# Reshaping a minibinder against a DUF4262 protein

A histidine, able both to form hydrogen bonds and to lie flat against nonpolar groups, projected from a helix of the target, a DUF4262 domain-containing protein from Micrococcaceae. That helix and a neighbouring strand formed much of the site for a 65-residue minibinder.

Target sequence: MCLQCDGWSAAEVERHINNLIEQHGWAFQYVEDPNPRRRFGYTMGLTKRGEPEFLVRGLDMADTNKMFSGFVSAVLDRREHFDNGHTANWVDGRLLYFSTMRGATKYALGAYARYGHGTRVLEIHFMDREVPPVTPALRFNPVSTPAGYGPAAARKRWEQEA

Starting binder: MIKMEFLSRERIEMEDPETGEEREVEIEVYLIRDEDTGERYLGVLPAPDSKGFPFFVLRPLPKEN

Predicted complex (target, then binder):
Amino acid sequence: MCLQCDGWSAAEVERHINNLIEQHGWAFQYVEDPNPRRRFGYTMGLTKRGEPEFLVRGLDMADTNKMFSGFVSAVLDRREHFDNGHTANWVDGRLLYFSTMRGATKYALGAYARYGHGTRVLEIHFMDREVPPVTPALRFNPVSTPAGYGPAAARKRWEQEA
Amino acid sequence: MIKMEFLSRERIEMEDPETGEEREVEIEVYLIRDEDTGERYLGVLPAPDSKGFPFFVLRPLPKEN
Repeated sequence: MCLQCDGWSAAEVERHINNLIEQHGWAFQYVEDPNPRRRFGYTMGLTKRGEPEFLVRGLDMADTNKMFSGFVSAVLDRREHFDNGHTANWVDGRLLYFSTMRGATKYALGAYARYGHGTRVLEIHFMDREVPPVTPALRFNPVSTPAGYGPAAARKRWEQEA
Repeated sequence: MIKMEFLSRERIEMEDPETGEEREVEIEVYLIRDEDTGERYLGVLPAPDSKGFPFFVLRPLPKEN
């Protein structure tokens, strides 16, 4: 069979990705780039379960896979919920925080194409230094979390409560 | 219009994110062309029926002249 003679359509790629989502409950896309600041990945499939998708920038493929696998396992297997303003720890102890991503339609194209305006995307960020903990992801009740949290808003709230 | 061309089926080693151990994963590699813009990418997915992880990797390539 001459594969170059027939080509594949975009629909065939989408079907393959959909099969991965059906088989695993999720999938992720990783966009490689020589410039580390342009690298990113995002998840697909969590929206069907009423959960936000994750996005991270600046990691290589291996670290992206490890990060998403850990948080997706928390969502799908342990029924944990993440929302704007949550924190967590990376494997090396660095603090992570989650923020609602503005402009997600420019990055999470596959998720938006599948779920439309119902798609919520949480960007995962490394904090450059230790900050006081906000509600940990394991204790956080996402149905009660106000929208609009970010690192500046989390620090401001923490300072006001001190 | 998006065109895809199958290039190869390969075995690679990937770290299992749950165990930390290296695993062999069968992958398929594609050349993806957007004929309207001239953009090209390598696309990498786990092979059908493989025990791989649910990834889709895109690597942008230089445009053809």

All structures and outcomes described here were computed from models of the interface, not measured.

At the start, binder P54, F56 and L58 paired their backbone with that of target F28, Y30 and E32. Binder L45, P46 and P48 surrounded the histidine, target H16. Each variant was compared with the reference, the best design up to that point, and only improvements were carried forward.

## 1. E15->R

E15->R was predicted to destabilize the complex severely. This glutamate in the binder's first strand had formed a salt bridge with target K66, and with arginine the binder could not be placed reliably. Exchanging an attractive pair for two positive charges was a plausible cause.

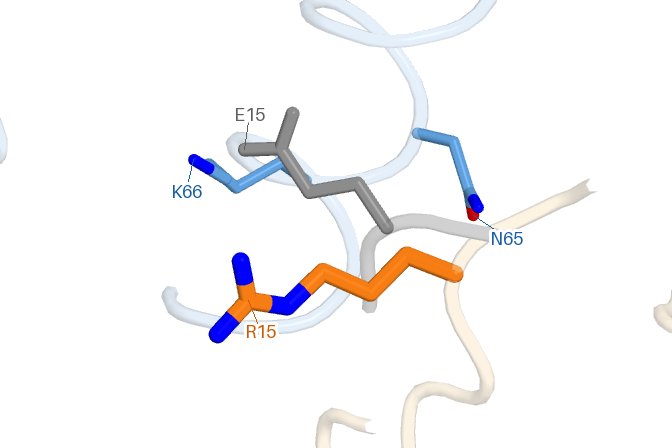
Binder E15->R near target N65 and K66, with the old side chain gray, the new one orange and target residues blue. Each close-up shows one of several predicted models, with close polar atoms joined by dashes; the text counts only contacts that most of the models share.

## 2. A47->L

The A47->L variant had far weaker predicted binding than the reference. The alanine sat in a binder loop without lasting target contact, yet the variant had no dependable binding arrangement. The contacts did not explain this loss.

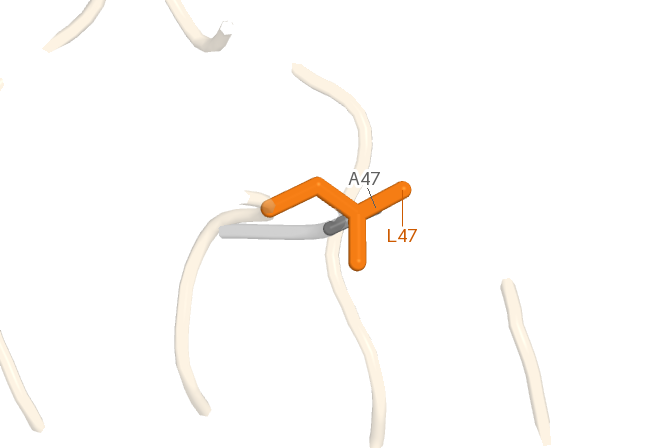
Binder A47->L, overlaid on the reference, with no target residue near enough to be drawn.

## 3. R59->N

Following R59->N, the complex showed greatly impaired binding in the model. Arginine in the binder's fourth strand had lain against target E32 and formed a salt bridge with it. With asparagine the binder's position became uncertain, perhaps because a short, neutral amide offered neither the reach nor the charge to complement glutamate.

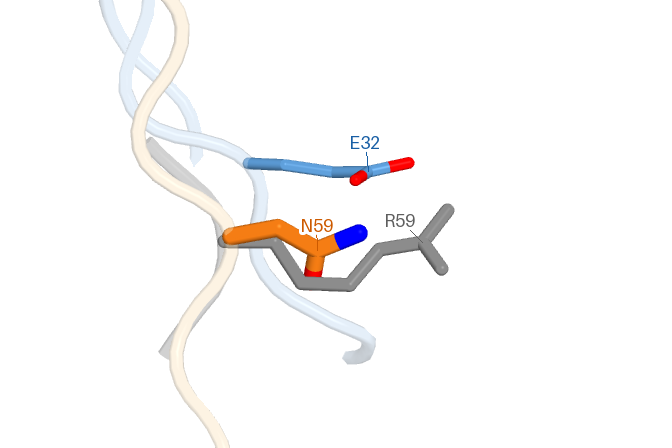
Binder R59->N, overlaid on the reference, beside target E32.

## 4. Y30->M and P48->N

Together, Y30->M and P48->N were detrimental to predicted binding. In the binder's second strand, methionine kept tyrosine's contact with target W8 and added target V13. In the loop, asparagine stayed against target H16, as proline had, and also hydrogen-bonded to it.

The binder shifted, bringing its E28 and L45 against target W8. Added contacts thus did not guarantee improvement. Losing the aromatic ring or proline's rigidity may have outweighed them, but neither substitution was tested alone.

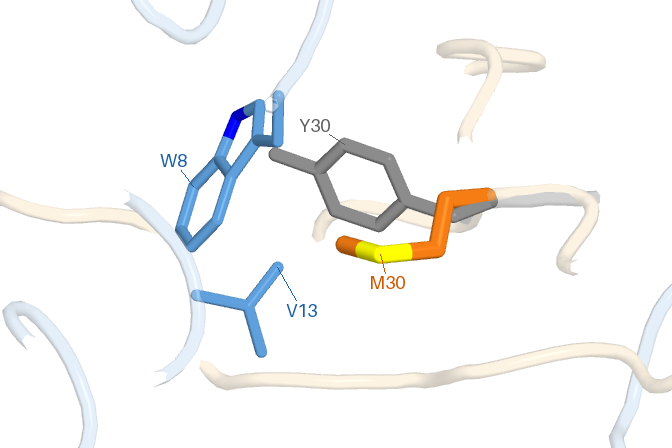
Binder Y30->M near target W8 and V13, with the reference binder superimposed on the new placement.

## 5. E18->I

The computed effect of E18->I was to stabilize the complex. Glutamate in this binder loop had made no consistent target contact, whereas isoleucine grazed target S69. So light a touch hardly explained the gain, although removing a charge at the interface's edge may have helped. This variant became the reference.

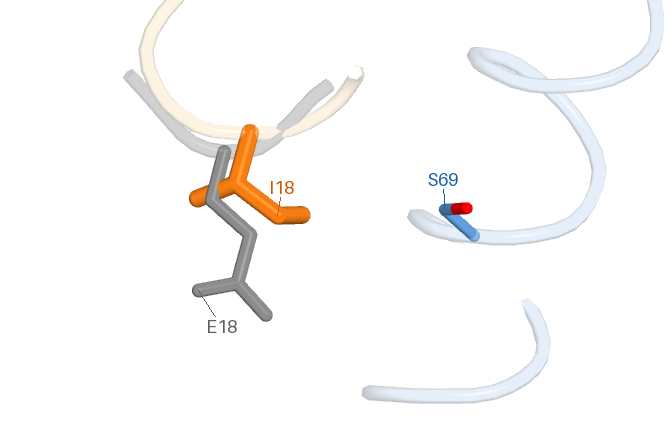
Binder E18->I beside target S69.

## 6. M14->R and E28->R

With M14->R and E28->R, modelled binding was much weaker than that of the reference. Binder M14, in the first strand, had brushed target M61 and N65, while binder E28, in the second, had no regular target partner. No trustworthy arrangement emerged for the variant. The large shift toward positive charge was a possible cause, but this pair could not apportion blame.

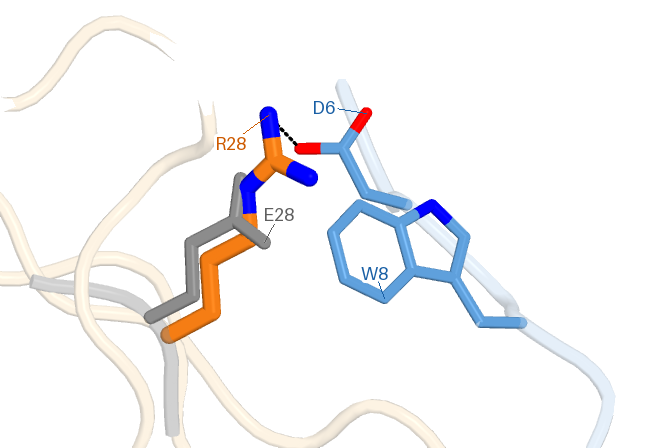
Binder E28->R near target D6 and W8.

## 7. L45->I

After L45->I, predicted binding was impaired. Leucine in the binder's third strand had rested against target H16, but isoleucine only skimmed target W8 and H16. The binder moved, and its L58 lost contact with target V31. Isoleucine is the same size as leucine but branches closer to the backbone, which suggested that shape mattered here as well as hydrophobicity.

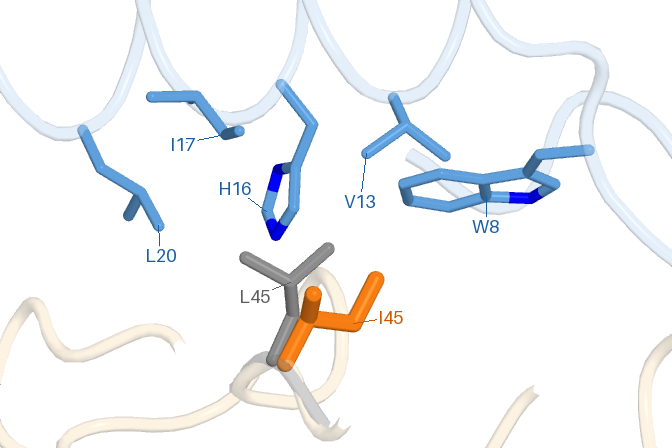
Binder L45->I among target W8, V13, H16, I17 and L20.

## 8. P54->I and R59->H

The combination of P54->I and R59->H was highly detrimental to computed binding. Binder P54, just before the fourth strand, had nestled against target H24, W26 and A27 and shared a backbone hydrogen bond with target F28. Binder R59 had paired with target E32.

The variant could not be positioned with confidence. Isoleucine lacks proline's backbone constraint, and histidine is shorter than arginine and usually neutral, so either could have contributed.

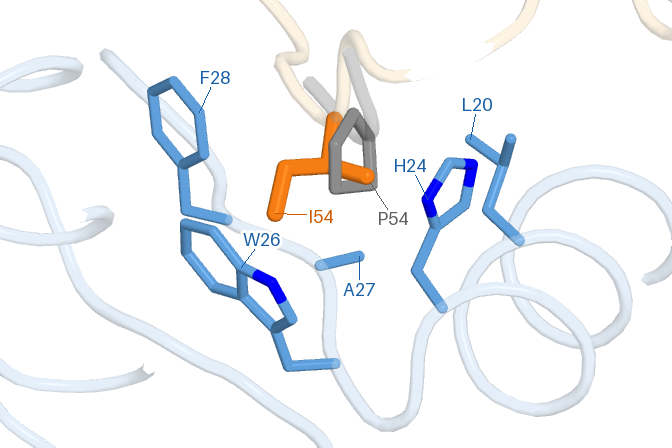
Binder P54->I, overlaid on the reference, with target L20, H24, W26, A27 and F28.

## 9. E28->R

On its own, E28->R was predicted to destabilize the complex greatly. Although the binder's glutamate had no persistent target contact, arginine left the binding arrangement unresolved. This substitution was therefore enough to produce a loss like that of variant 6, leaving the effect of M14->R unknown. The contacts offered no explanation.

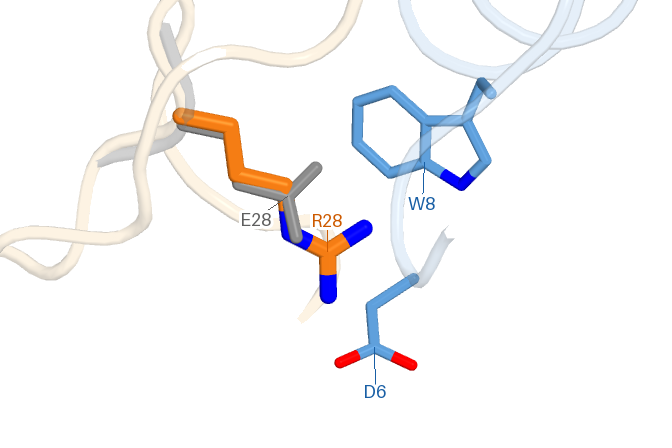
Binder E28->R, overlaid on the reference, near target D6 and W8.

## 10. M4->A and F53->P

The variant carrying M4->A and F53->P was predicted to bind more strongly than the reference. In the binder's first strand, methionine had contacted target V13, and the smaller alanine met target W8 instead. At loop position 53, proline settled against target N65, which phenylalanine had scarcely reached. Binder L58 lost its contact with target V31.

A smaller side chain may have allowed a closer approach, and proline may have steadied the loop leading into the paired strand. Neither could be credited separately, and both entered the reference.

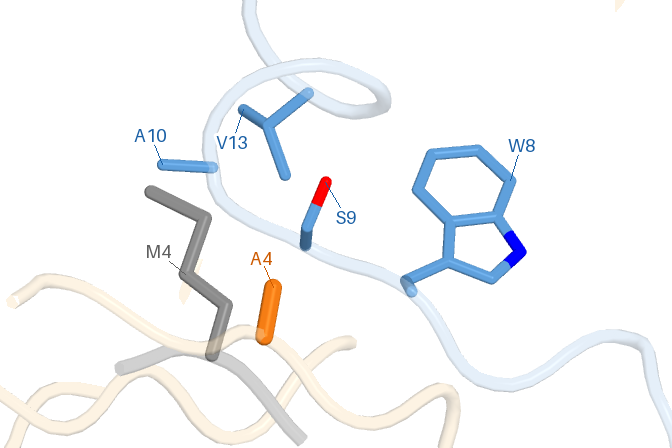
Binder M4->A near target W8, S9, A10 and V13.

## 11. F55->L

Following F55->L, the modelled complex showed poorer binding. Leucine in the binder's fourth strand retained phenylalanine's contacts with target F28 and M61. However, binder V57 lost target Y30 and M61, while binder L58 regained target V31. The broad aromatic ring may have helped seat the neighbouring stretch of strand.

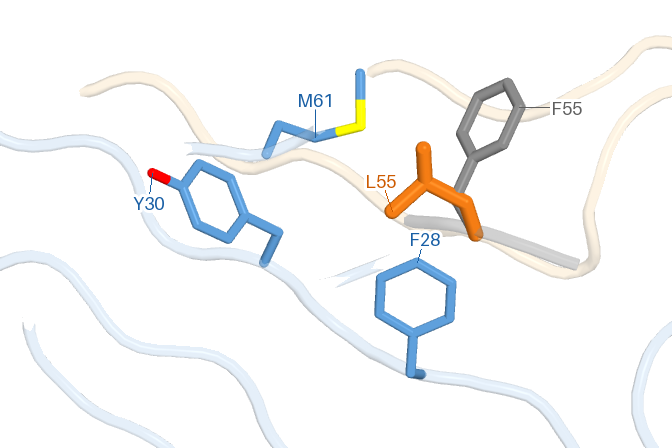
Binder F55->L with target F28, Y30 and M61.

## 12. L45->P

For predicted binding, L45->P was severely detrimental. Leucine had leaned on target H16, whereas the proline variant found no reliable placement. Proline has less reach and lacks the backbone hydrogen used in strand pairing, so it may have both removed the contact and distorted the binder's third strand.

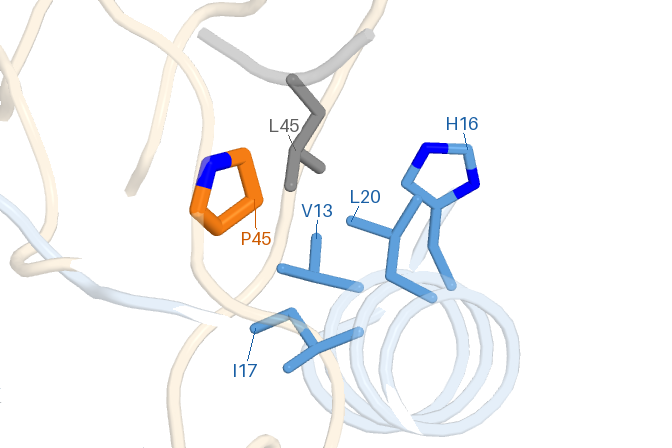
Binder L45->P, overlaid on the reference, near target V13, H16, I17 and L20.

## 13. R59->K

R59->K left the computed stability of the complex about unchanged. Lysine still lay against target E32, although the salt bridge disappeared, as did binder V57's contact with that glutamate. Set beside the asparagine result, this suggested that a long, positive side chain mattered more than one exact bridge geometry. The reference kept arginine.

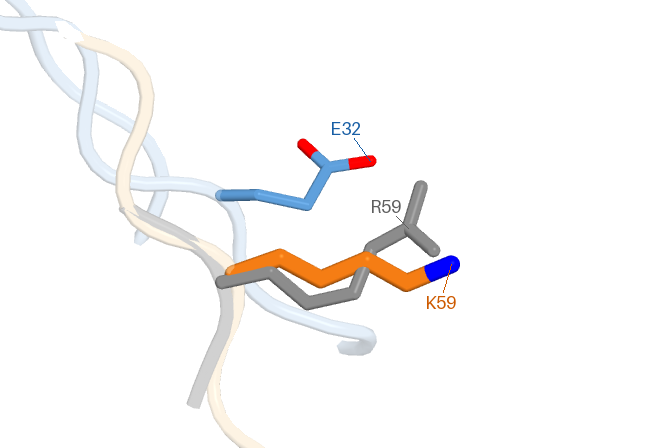
Binder R59->K beside target E32.

## 14. A47->L and V57->R

With A47->L and V57->R, predicted binding was stronger than that of the reference. Valine in the binder's fourth strand had contacted target Y30, E32 and M61. Arginine stayed against target M61 and formed a salt bridge with target E32, roles suited to its hydrocarbon stem and charged tip. Binder L47 lightly touched target H16 and L20, where alanine had made no lasting contact.

Elsewhere, binder E28 now rested against target H16 and hydrogen-bonded to it, and binder P48 reached target N19. The poor result of A47->L in variant 2 made arginine a tempting explanation, but the background had changed and V57->R was never tested alone. Both substitutions were carried forward.

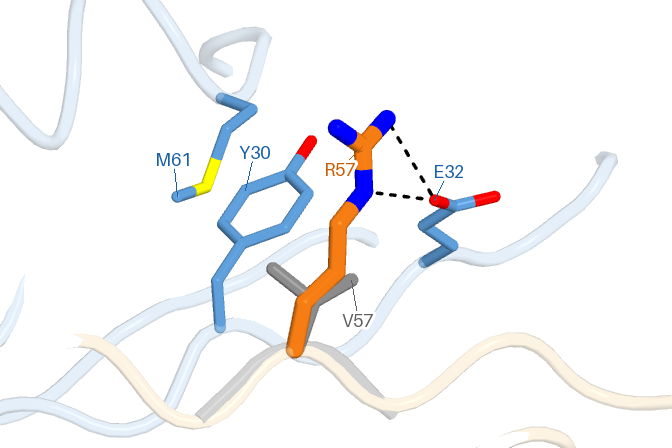
Binder V57->R with target Y30, E32 and M61.

## 15. L45->Q

After L45->Q, computed binding was greatly impaired. Glutamine preserved leucine's contact with target H16 and added a hydrogen bond, but the binder shifted and its E28 no longer lay against that histidine. The new bond apparently could not compensate for placing a polar amide where leucine's nonpolar shape had fitted.

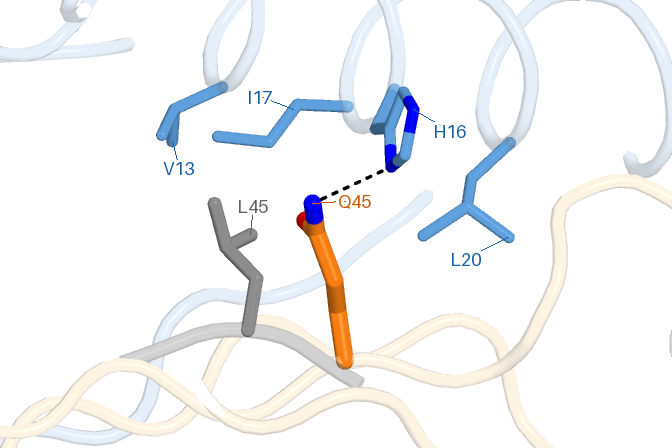
Binder L45->Q among target V13, H16, I17 and L20.

## 16. P53->N

P53->N was strongly detrimental to modelled binding. The binder's proline had sat against target N65, and asparagine yielded no well-defined complex. Flexibility alone was an incomplete explanation, since earlier designs had tolerated phenylalanine here. The position may have preferred a nonpolar ring to a small polar group.

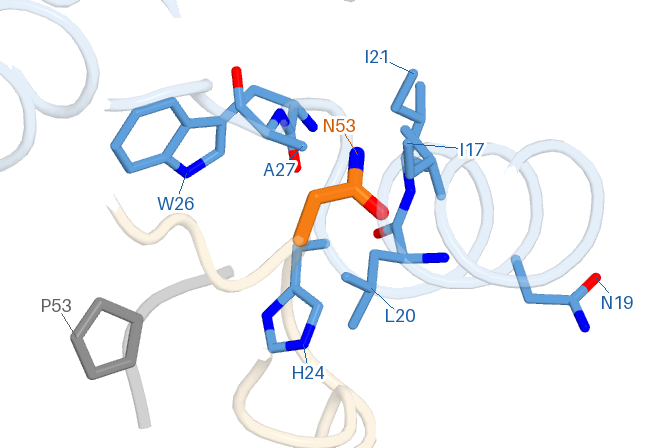
Binder P53->N, overlaid on the reference, with target I17, N19, L20, I21, H24, W26 and A27.

## 17. P48->T and R59->I

P48->T with R59->I was predicted to destabilize the complex severely. Binder P48 had contacted target H16 and N19, and binder R59 had formed its salt bridge with target E32. Neither replacement held a target contact, and the binder adopted a different placement. Losing anchors on both the helix and the strand probably contributed, though their shares were unknown.

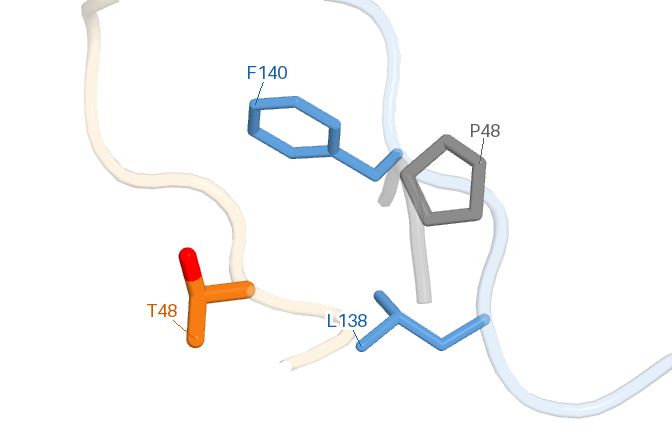
Binder P48->T near target L138 and F140, with the reference binder superimposed on the new placement.

## The resulting design

The best design was variant 14, which carried M4->A, E18->I, A47->L, F53->P and V57->R. Its predicted binding was far better than that of the start, and its interface was modelled with confidence.

Final binder: MIKAEFLSRERIEMEDPITGEEREVEIEVYLIRDEDTGERYLGVLPLPDSKGPPFFRLRPLPKEN

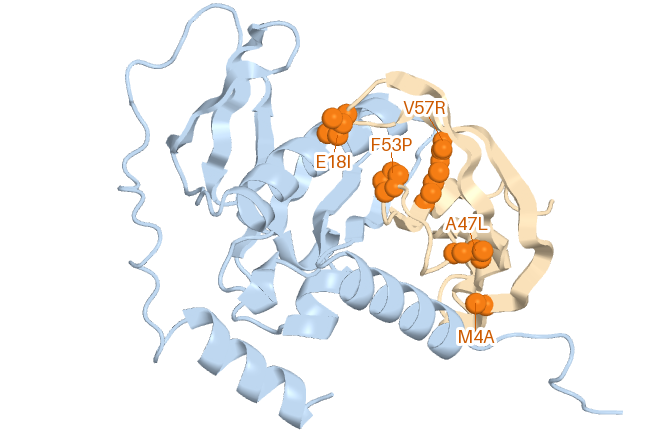
The whole final complex, with the target pale blue, the binder pale orange and side chains that differ from the start as orange spheres.

## What the target favored in a binder

The predictions favored backbone pairing of binder P54, F56 and L58 with target F28, Y30 and E32, supported by aromatic side chains. Binder F55 covered target F28 and M61 and outperformed leucine, while binder F56, never varied, met target V13, I17 and Q29. Near target E32, the models favored long, positive side chains: arginine or lysine at binder position 59, and arginine at 57, introduced together with L47.

Around target H16, the best model placed binder E28, L45, P46 and P48, and leucine at 45 surpassed every alternative tried. At the margins, the predictions favored binder I18 beside target S69 and, jointly, binder A4 by target W8 and binder P53 by target N65.

The predictions disfavored arginine in place of binder E15 or E28, asparagine at binder position 53 or 59, and isoleucine, proline or glutamine at 45. Replacing binder Y30, P48 or P54 also fared poorly, though only in combinations. Around the target's histidine, a well-fitting nonpolar side chain was favored over an extra hydrogen bond that came with a displaced binder.